User: The target is a bacterial DNA-binding transcriptional regulator of the ArsR family.

Target sequence: MTGTDISIVFAALADPTRLALIETLSDGESRSIVVLSQNGSITRQAVTKHLSVLEQARLVERERVGRESRFRLHPAPLVDARAYLATVSSQWDDALQRLRRFVED

Starting nanobody, numbered sequentially along the chain: EVQLLESGGGEVQPGGSLRLSCAASGFTFSSYNMSWYRQAPGKQREWVSHITTSGFTTYAESVKGRFTISRDNAKNTLYLQMSSLRAEDTAVYYCARRGIILLRSEDVWGQGTLVTVKP

Computed backbone of the complex, before any changes:
């Protein structure tokens, strides 16, 4: 499994604005802060802060295109987060199977 | 069997308006983000607008304020309302369901609908 600190990834995902940014970038298009700030409920300053949090968690990558920086989704930490949740789910399944066998016997 | 079918293109004078529609079939439309792209003669296809399942919209800077993307999940239809049209908006417009890179899903494109802005 990767060396990614999964708590940093989950902390970065625990905000509705950051989740909306992730969804917007899920198609693989890179987008500038100007474009990502077009939603009237999200200021450019707030988008910049949210992108910094996502970048620190390696959920987005900054790239230079012409005069401006663009951001693109980096999916590896999401794969790690999904794998973590699958592990926890599997442990619960094992515990339920042991309980089921006890009740049935 | 996933299909996207655009309509509503045509000829219009500068300053005019058109509404493009994209009928989707073969998938659960409400579960996918959708986009409009366009390709002018001799140019590369370019992104125009994007709408998420929750309704969050973004626009290329060249069309912001003139174009409005929307969706009607009950009718499996994506829309692009275009106003204040200019000659540089002349292009074939494509409805797209872009692949999700995490899921390695494939892009789906419509056949395109032609918009011509004539002087």
């Amino acid at each position: 499994m990767t060396g990614t600190d999964i708590s940093i990834v989950f902390a970065a995902l625990a905000d509705p604005t950051r989740l909306a940014l992730i969804e917007t970038l899920s198609d693989g298009e890179s987008r500038s802060i100007v474009v990502l700030s077009q939603n009237g409920s999200i200021t450019r300053q707030a988008v910049t802060k949210h992108l910094s949090v996502l970048e620190q968690a390696r959920l987005v990558e900054r790239e230079r295109v012409g005069r401006e920086s663009r951001f693109r989704l980096h999916p590896a930490p999401l794969v790690d987060a999904r794998a973590y949740l699958a592990t926890v789910s599997s442990q619960w399944d094992d515990a339920l199977q042991r309980l089921r066998r006890f009740v049935e016997d | 069997e996933v299909q996207l079918l655009e309509s509503g293109g045509g000829e219009v004078q500068p300053g005019g308006s058109l509404r493009l529609s994209c009928a989707a079939s073969g998938f659960t439309f409400s579960s996918y983000n959708m986009s409009w792209y366009r390709q002018a003669p001799g140019k590369q296809r370019e992104w125009v607008s994007h709408i998420t399942t929750s309704g969050f919209t973004t626009y290329a800077e060249s069309v912001k304020g003139r174009f409005t993307i929307s969706r009607d999940n009950a009718k499996n239809t994506l829309y692009l309302q275009m106003s204040s049209l200019r000659a540089e908006d002349t292009a074939v417009y494509y409805c797209a369901r872009r692949g999700i890179i995490l899921l390695r899903s494939e892009d789906v494109w419509g056949q395109g609908t032609l918009v011509t802005v004539k002087p």

Every structure, gain, loss and tie here is a computational estimate, not a measurement.

Is the nanobody with Arg98→Ser a better binder than the starting design?

Reply: No, it is predicted to be far poorer. In CDR3, Arg98 rests against target Asp27 and forms a salt bridge with target Glu29. Serine has neither the reach nor the charge, which may explain why no reliable binding pose emerges.

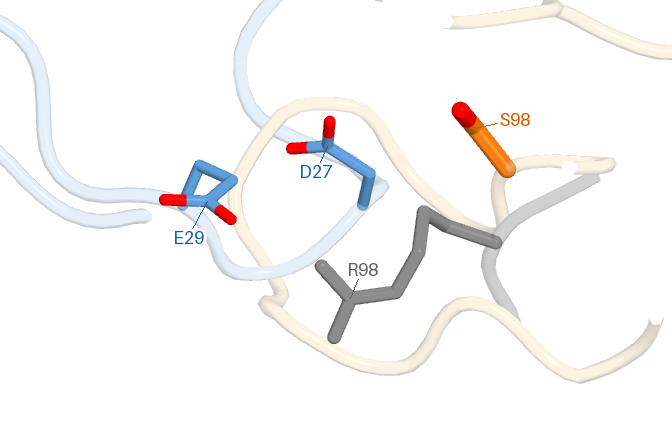
Arg98→Ser beside target Asp27 and Glu29, with the old side chain gray, the new one orange and target residues blue. Only one of the repeated predictions is pictured each time, with dashes for its possible hydrogen bonds; the text follows the consensus of the predictions, so the two can differ.

User: How does His50→Ile compare with the running best?

Reply: It probably underperforms by a wide margin. His50, in CDR2, lies against target Thr24, and the isoleucine variant cannot be placed with confidence. A branched hydrocarbon may suit these polar surroundings poorly.

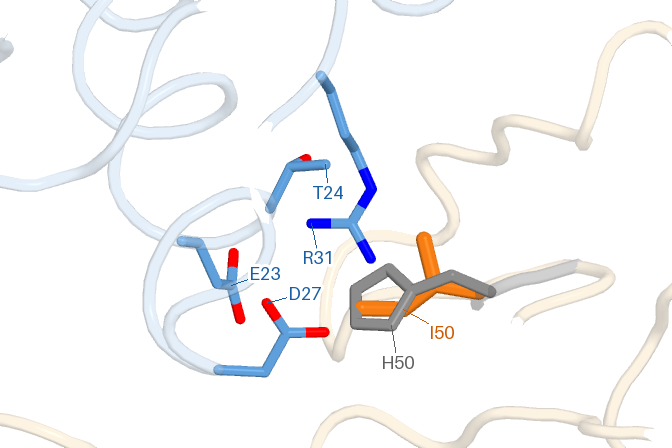
His50→Ile with target Glu23, Thr24, Asp27 and Arg31.

User: Is the Ser54→Lys variant worse at binding?

Reply: Yes, it is predicted to be much worse. Ser54 in CDR2 only grazes target Glu23. Lysine offers a complementary charge, yet the pose becomes uncertain, and that faint original contact does not explain the loss.

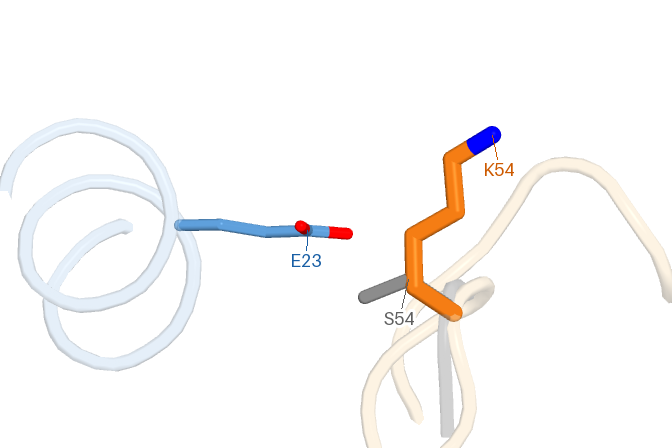
Ser54→Lys beside target Glu23.

User: Does Arg98→Tyr give a stronger binder or a weaker one?

Reply: A far weaker one in the predictions, with no dependable pose. Tyrosine is bulky but, like serine, cannot form the salt bridge to target Glu29, suggesting that this position needs the positive charge.

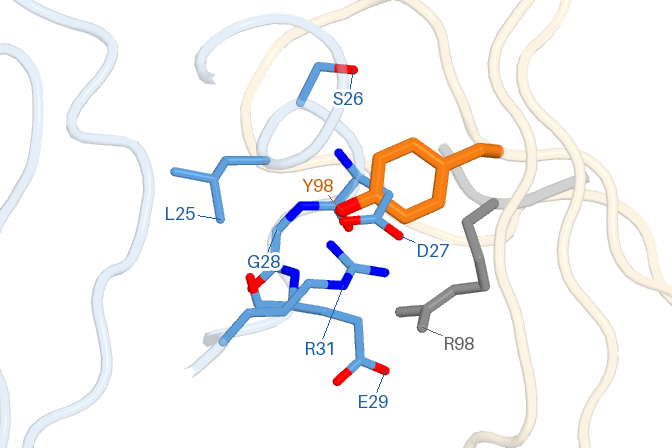
Arg98→Tyr with target Leu25 through Glu29 and Arg31.

User: Would you expect Asn33→His with Ser54→His to destabilise the complex?

Reply: Yes, it is likely destabilised. In CDR1, His33 still touches target Glu23 but loses asparagine's hydrogen bond to its backbone. His54 gains a hydrogen bond to that glutamate, while binder Thr53 stops bonding to it. The exchange looks unfavorable, though neither change can be blamed alone.

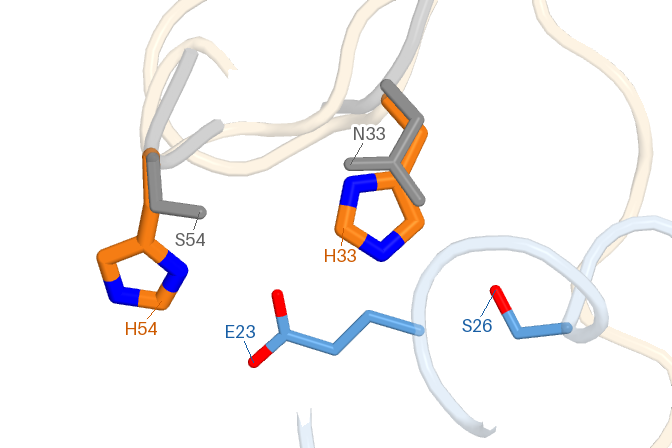
Asn33→His and Ser54→His with target Glu23 and Ser26.

User: Does Asn33→Tyr impair binding?

Reply: Yes, predicted binding is severely impaired, and the model finds no convincing arrangement. The large ring may not fit where asparagine bonds to the backbone of target Glu23.

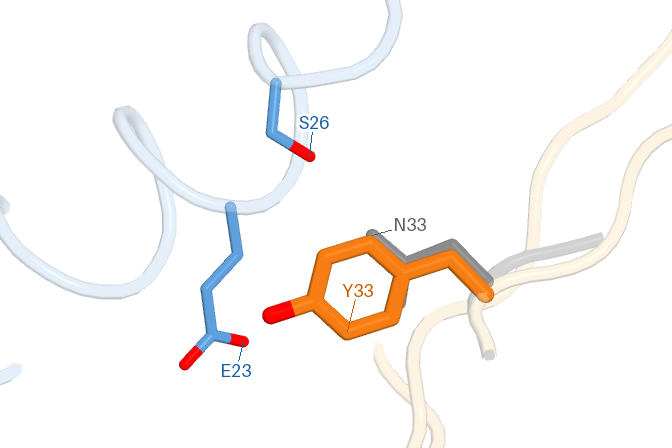
Asn33→Tyr with target Glu23 and Ser26.

User: Is the design with Thr52→Lys and Thr53→Lys a better binder?

Reply: No, it is computed to be far poorer. In CDR2, Thr52 sits against target Glu23, and Thr53 hydrogen-bonds to it through both backbone and side chain. With the lysines, placement is unreliable. Opposite charge apparently cannot replace that close polar fit.

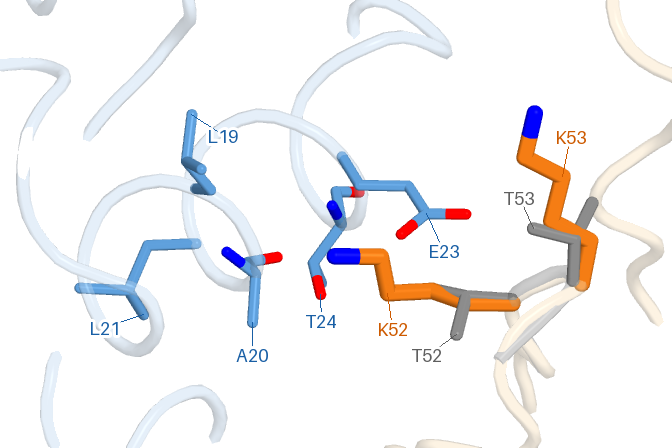
Thr52→Lys and Thr53→Lys near target Ala20, Glu23 and Thr24.

User: Evaluate His50→Glu against the running best.

Reply: It probably falls far short, and its pose is unresolved. The ring against target Thr24 gives way to a negative charge near target Glu23 and Asp27. Repulsion is plausible, but isoleucine also fares badly, so histidine's own shape and polarity may matter.

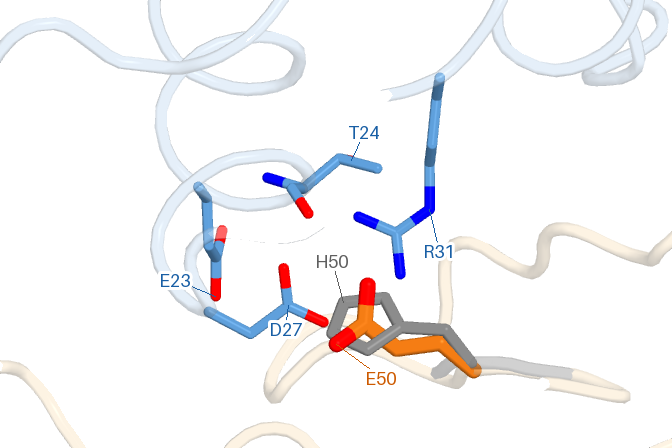
His50→Glu with target Glu23, Thr24, Asp27 and Arg31.

User: Does the Ile101→Asp variant bind less well?

Reply: Yes, it is expected to bind far less well. Ile101 in CDR3 makes a backbone-to-backbone hydrogen bond with target Ser26 and nestles against target Gly28 and Leu73. Aspartate yields no trustworthy pose, perhaps because burying a charge there is costly. The starting design remains the running best.

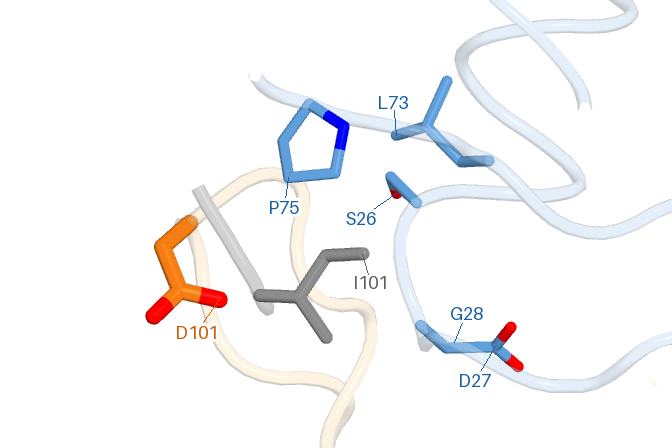
Ile101→Asp near target Ser26, Gly28 and Leu73.

User: Which describes Leu102→Phe, a stronger binder or a weaker one?

Reply: A stronger binder, as predicted. In CDR3, leucine touches target Leu78 and Val79, whereas phenylalanine meets target Leu73, Pro75 and Leu78. The broad ring may cover this hydrophobic patch better. This design becomes the running best.

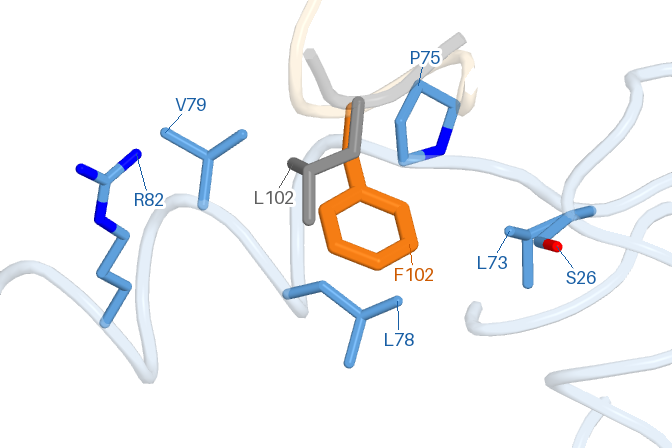
Leu102→Phe near target Leu73, Pro75, Leu78 and Val79.

User: Would you expect Gly99→Asp to destabilise the complex?

Reply: No, it is likely stabilised. Either residue at this CDR3 position only brushes target Ser26 and Asp27, so direct contacts do not explain the gain. Binder Ile100 now meets target Gly28, suggesting that the loop settles differently. Asp99 is carried forward with Phe102.

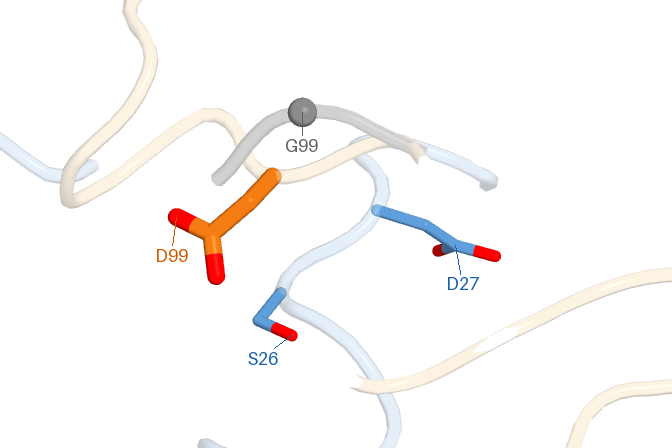
Gly99→Asp with target Ser26 and Asp27.

User: Does Thr53→His impair binding?

Reply: No, predicted binding is about the same. The bond from the binder's backbone to target Glu23 goes, but histidine hydrogen-bonds to that glutamate and leans on it, perhaps compensating. Binder Arg104 also no longer sits near the like-charged target Arg82. The running best keeps Thr53.

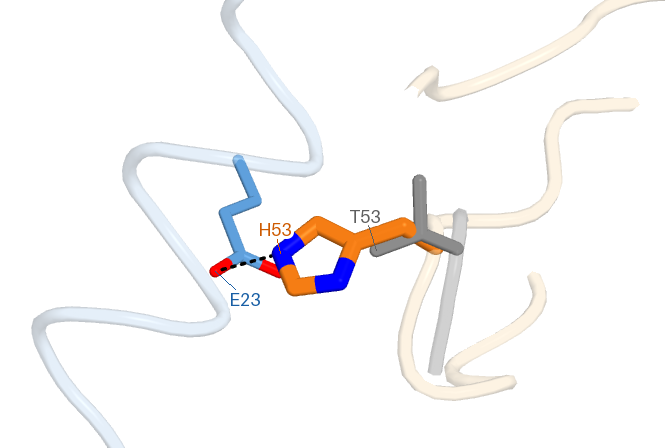
Thr53→His beside target Glu23.

User: Do Asp99→Asn and Ile101→Leu together make a better binder?

Reply: No, the designs are predicted to be on par. Asn99 skims only target Ser26. Leu101 keeps isoleucine's current contacts with target Ser26, Leu73 and Leu78, adding target Pro75 and a hydrogen bond from its backbone to target Arg82. Binder Leu103 also meets that arginine, and binder Thr57 bonds to target Asn39. The extra contacts bring no clear gain, so neither change is kept.

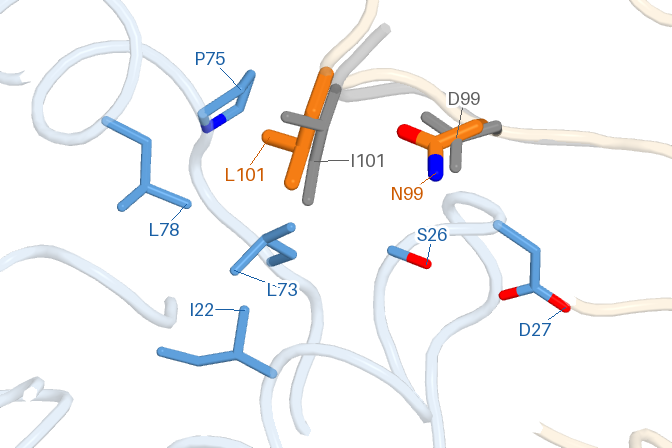
Asp99→Asn and Ile101→Leu near target Ser26, Leu73, Pro75 and Leu78.

User: Evaluate Phe56→Trp with Thr58→Leu against the running best.

Reply: This design probably outperforms it. In CDR2, Trp56 retains phenylalanine's contacts with target Thr24 and Asn39 and extends to target Ala20, Leu21 and Ile42. Leu58 keeps target Val35 and adds target Thr24 and Leu36. Binder His50 gains hydrogen bonds to target Asp27 and the backbone of target Glu23, while binder Asn33 loses its bond to that backbone. The larger side chains plausibly fill the helical surface better, though their contributions cannot be separated. Both join the running best.

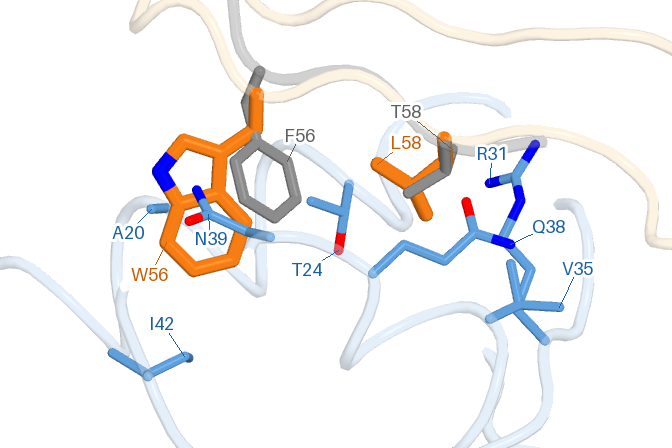
Phe56→Trp and Thr58→Leu near target Ala20, Thr24, Val35, Asn39 and Ile42.

User: Is the variant with Tyr59→Asn and Asp99→His worse at binding?

Reply: No, it is modelled as roughly equivalent. Position 59 in CDR2 bonds to target Gln38 through its backbone, which asparagine also provides. His99 sits more snugly on target Ser26 than aspartate does. Binder Asn33 regains its bond to target Glu23, while binder Phe102 loses its packing against target Arg82. Neither change is kept.

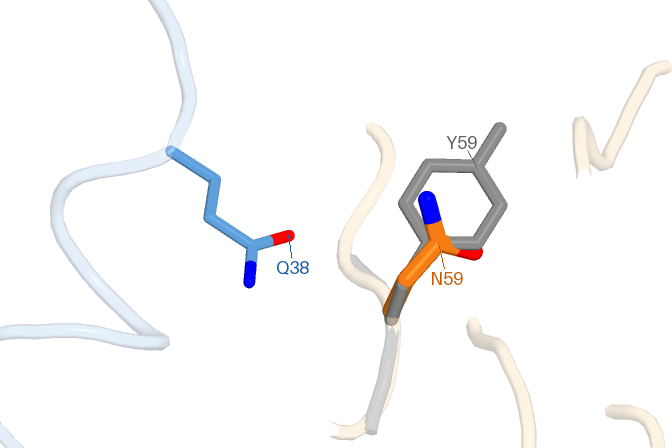
Tyr59→Asn beside target Gln38.

User: Does Ser35→Ile make the binder stronger or weaker?

Reply: Much weaker, by prediction, with no well-defined pose. In the running best, Ser35 of CDR1 hydrogen-bonds to target Asp27. Isoleucine removes the hydroxyl and may crowd the carboxylate, so serine stays.

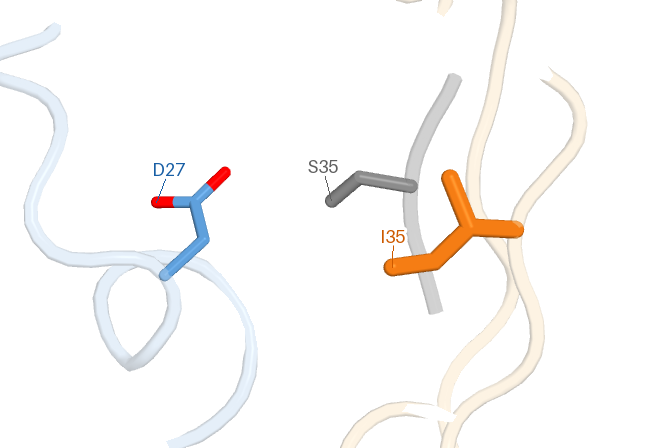
Ser35→Ile beside target Asp27.

User: Would you expect Leu103→Gln to destabilise the complex?

Reply: No, stability likely stays about the same. Leu103 in CDR3 scarcely reaches target Pro75, and glutamine makes no lasting contact, so there seems little to lose. Leucine is retained.

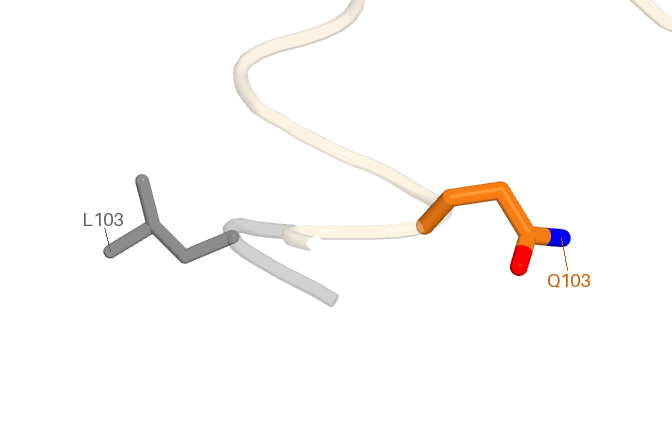
Leu103→Gln, with no target residue close enough to draw.

User: Which design is best overall?

Reply: The one combining Phe56→Trp, Thr58→Leu, Gly99→Asp and Leu102→Phe. It is predicted to bind far better than the starting design, with a confidently modelled interface.

Its sequence: EVQLLESGGGEVQPGGSLRLSCAASGFTFSSYNMSWYRQAPGKQREWVSHITTSGWTLYAESVKGRFTISRDNAKNTLYLQMSSLRAEDTAVYYCARRDIIFLRSEDVWGQGTLVTVKP

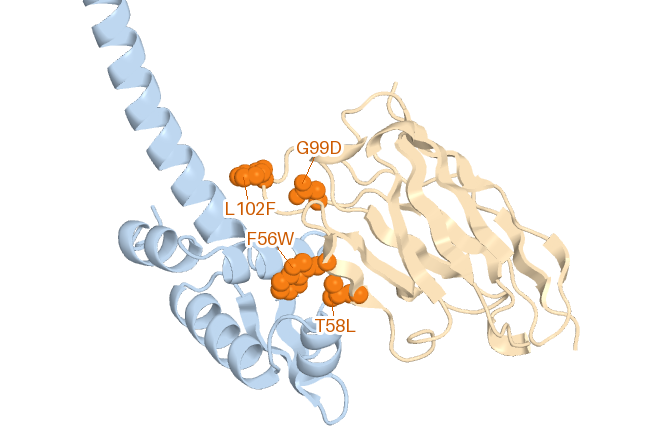
The final complex, with the target pale blue, the binder pale orange and side chains that differ from the start as orange spheres.

User: What does this target want from a binder?

Reply: The predictions favor closely fitted polar partners for the target's acidic Glu23, Asp27 and Glu29. On the binder, that means a positive Arg98, hydrogen bonding from Ser35, Tyr37 and His50, and compact polar residues at 33 and 52 to 54, although 53 tolerates histidine.

Around these, they favor large hydrophobic binder residues: Trp56 and Leu58 together on the target's helices, framework Trp47 against target Val35, and Ile100 and an aliphatic residue at 101 near target Leu73. Binder position 102 prefers phenylalanine to leucine, though in the final model it lies against target Arg82. Aspartate is favored over glycine at binder position 99, while 59 and 103 appear tolerant.

They argue against replacing binder Arg98 or His50, putting bulky residues at 33 or 35, placing an acid at 101, or adding lysines at 52 to 54 simply because the target is acidic there.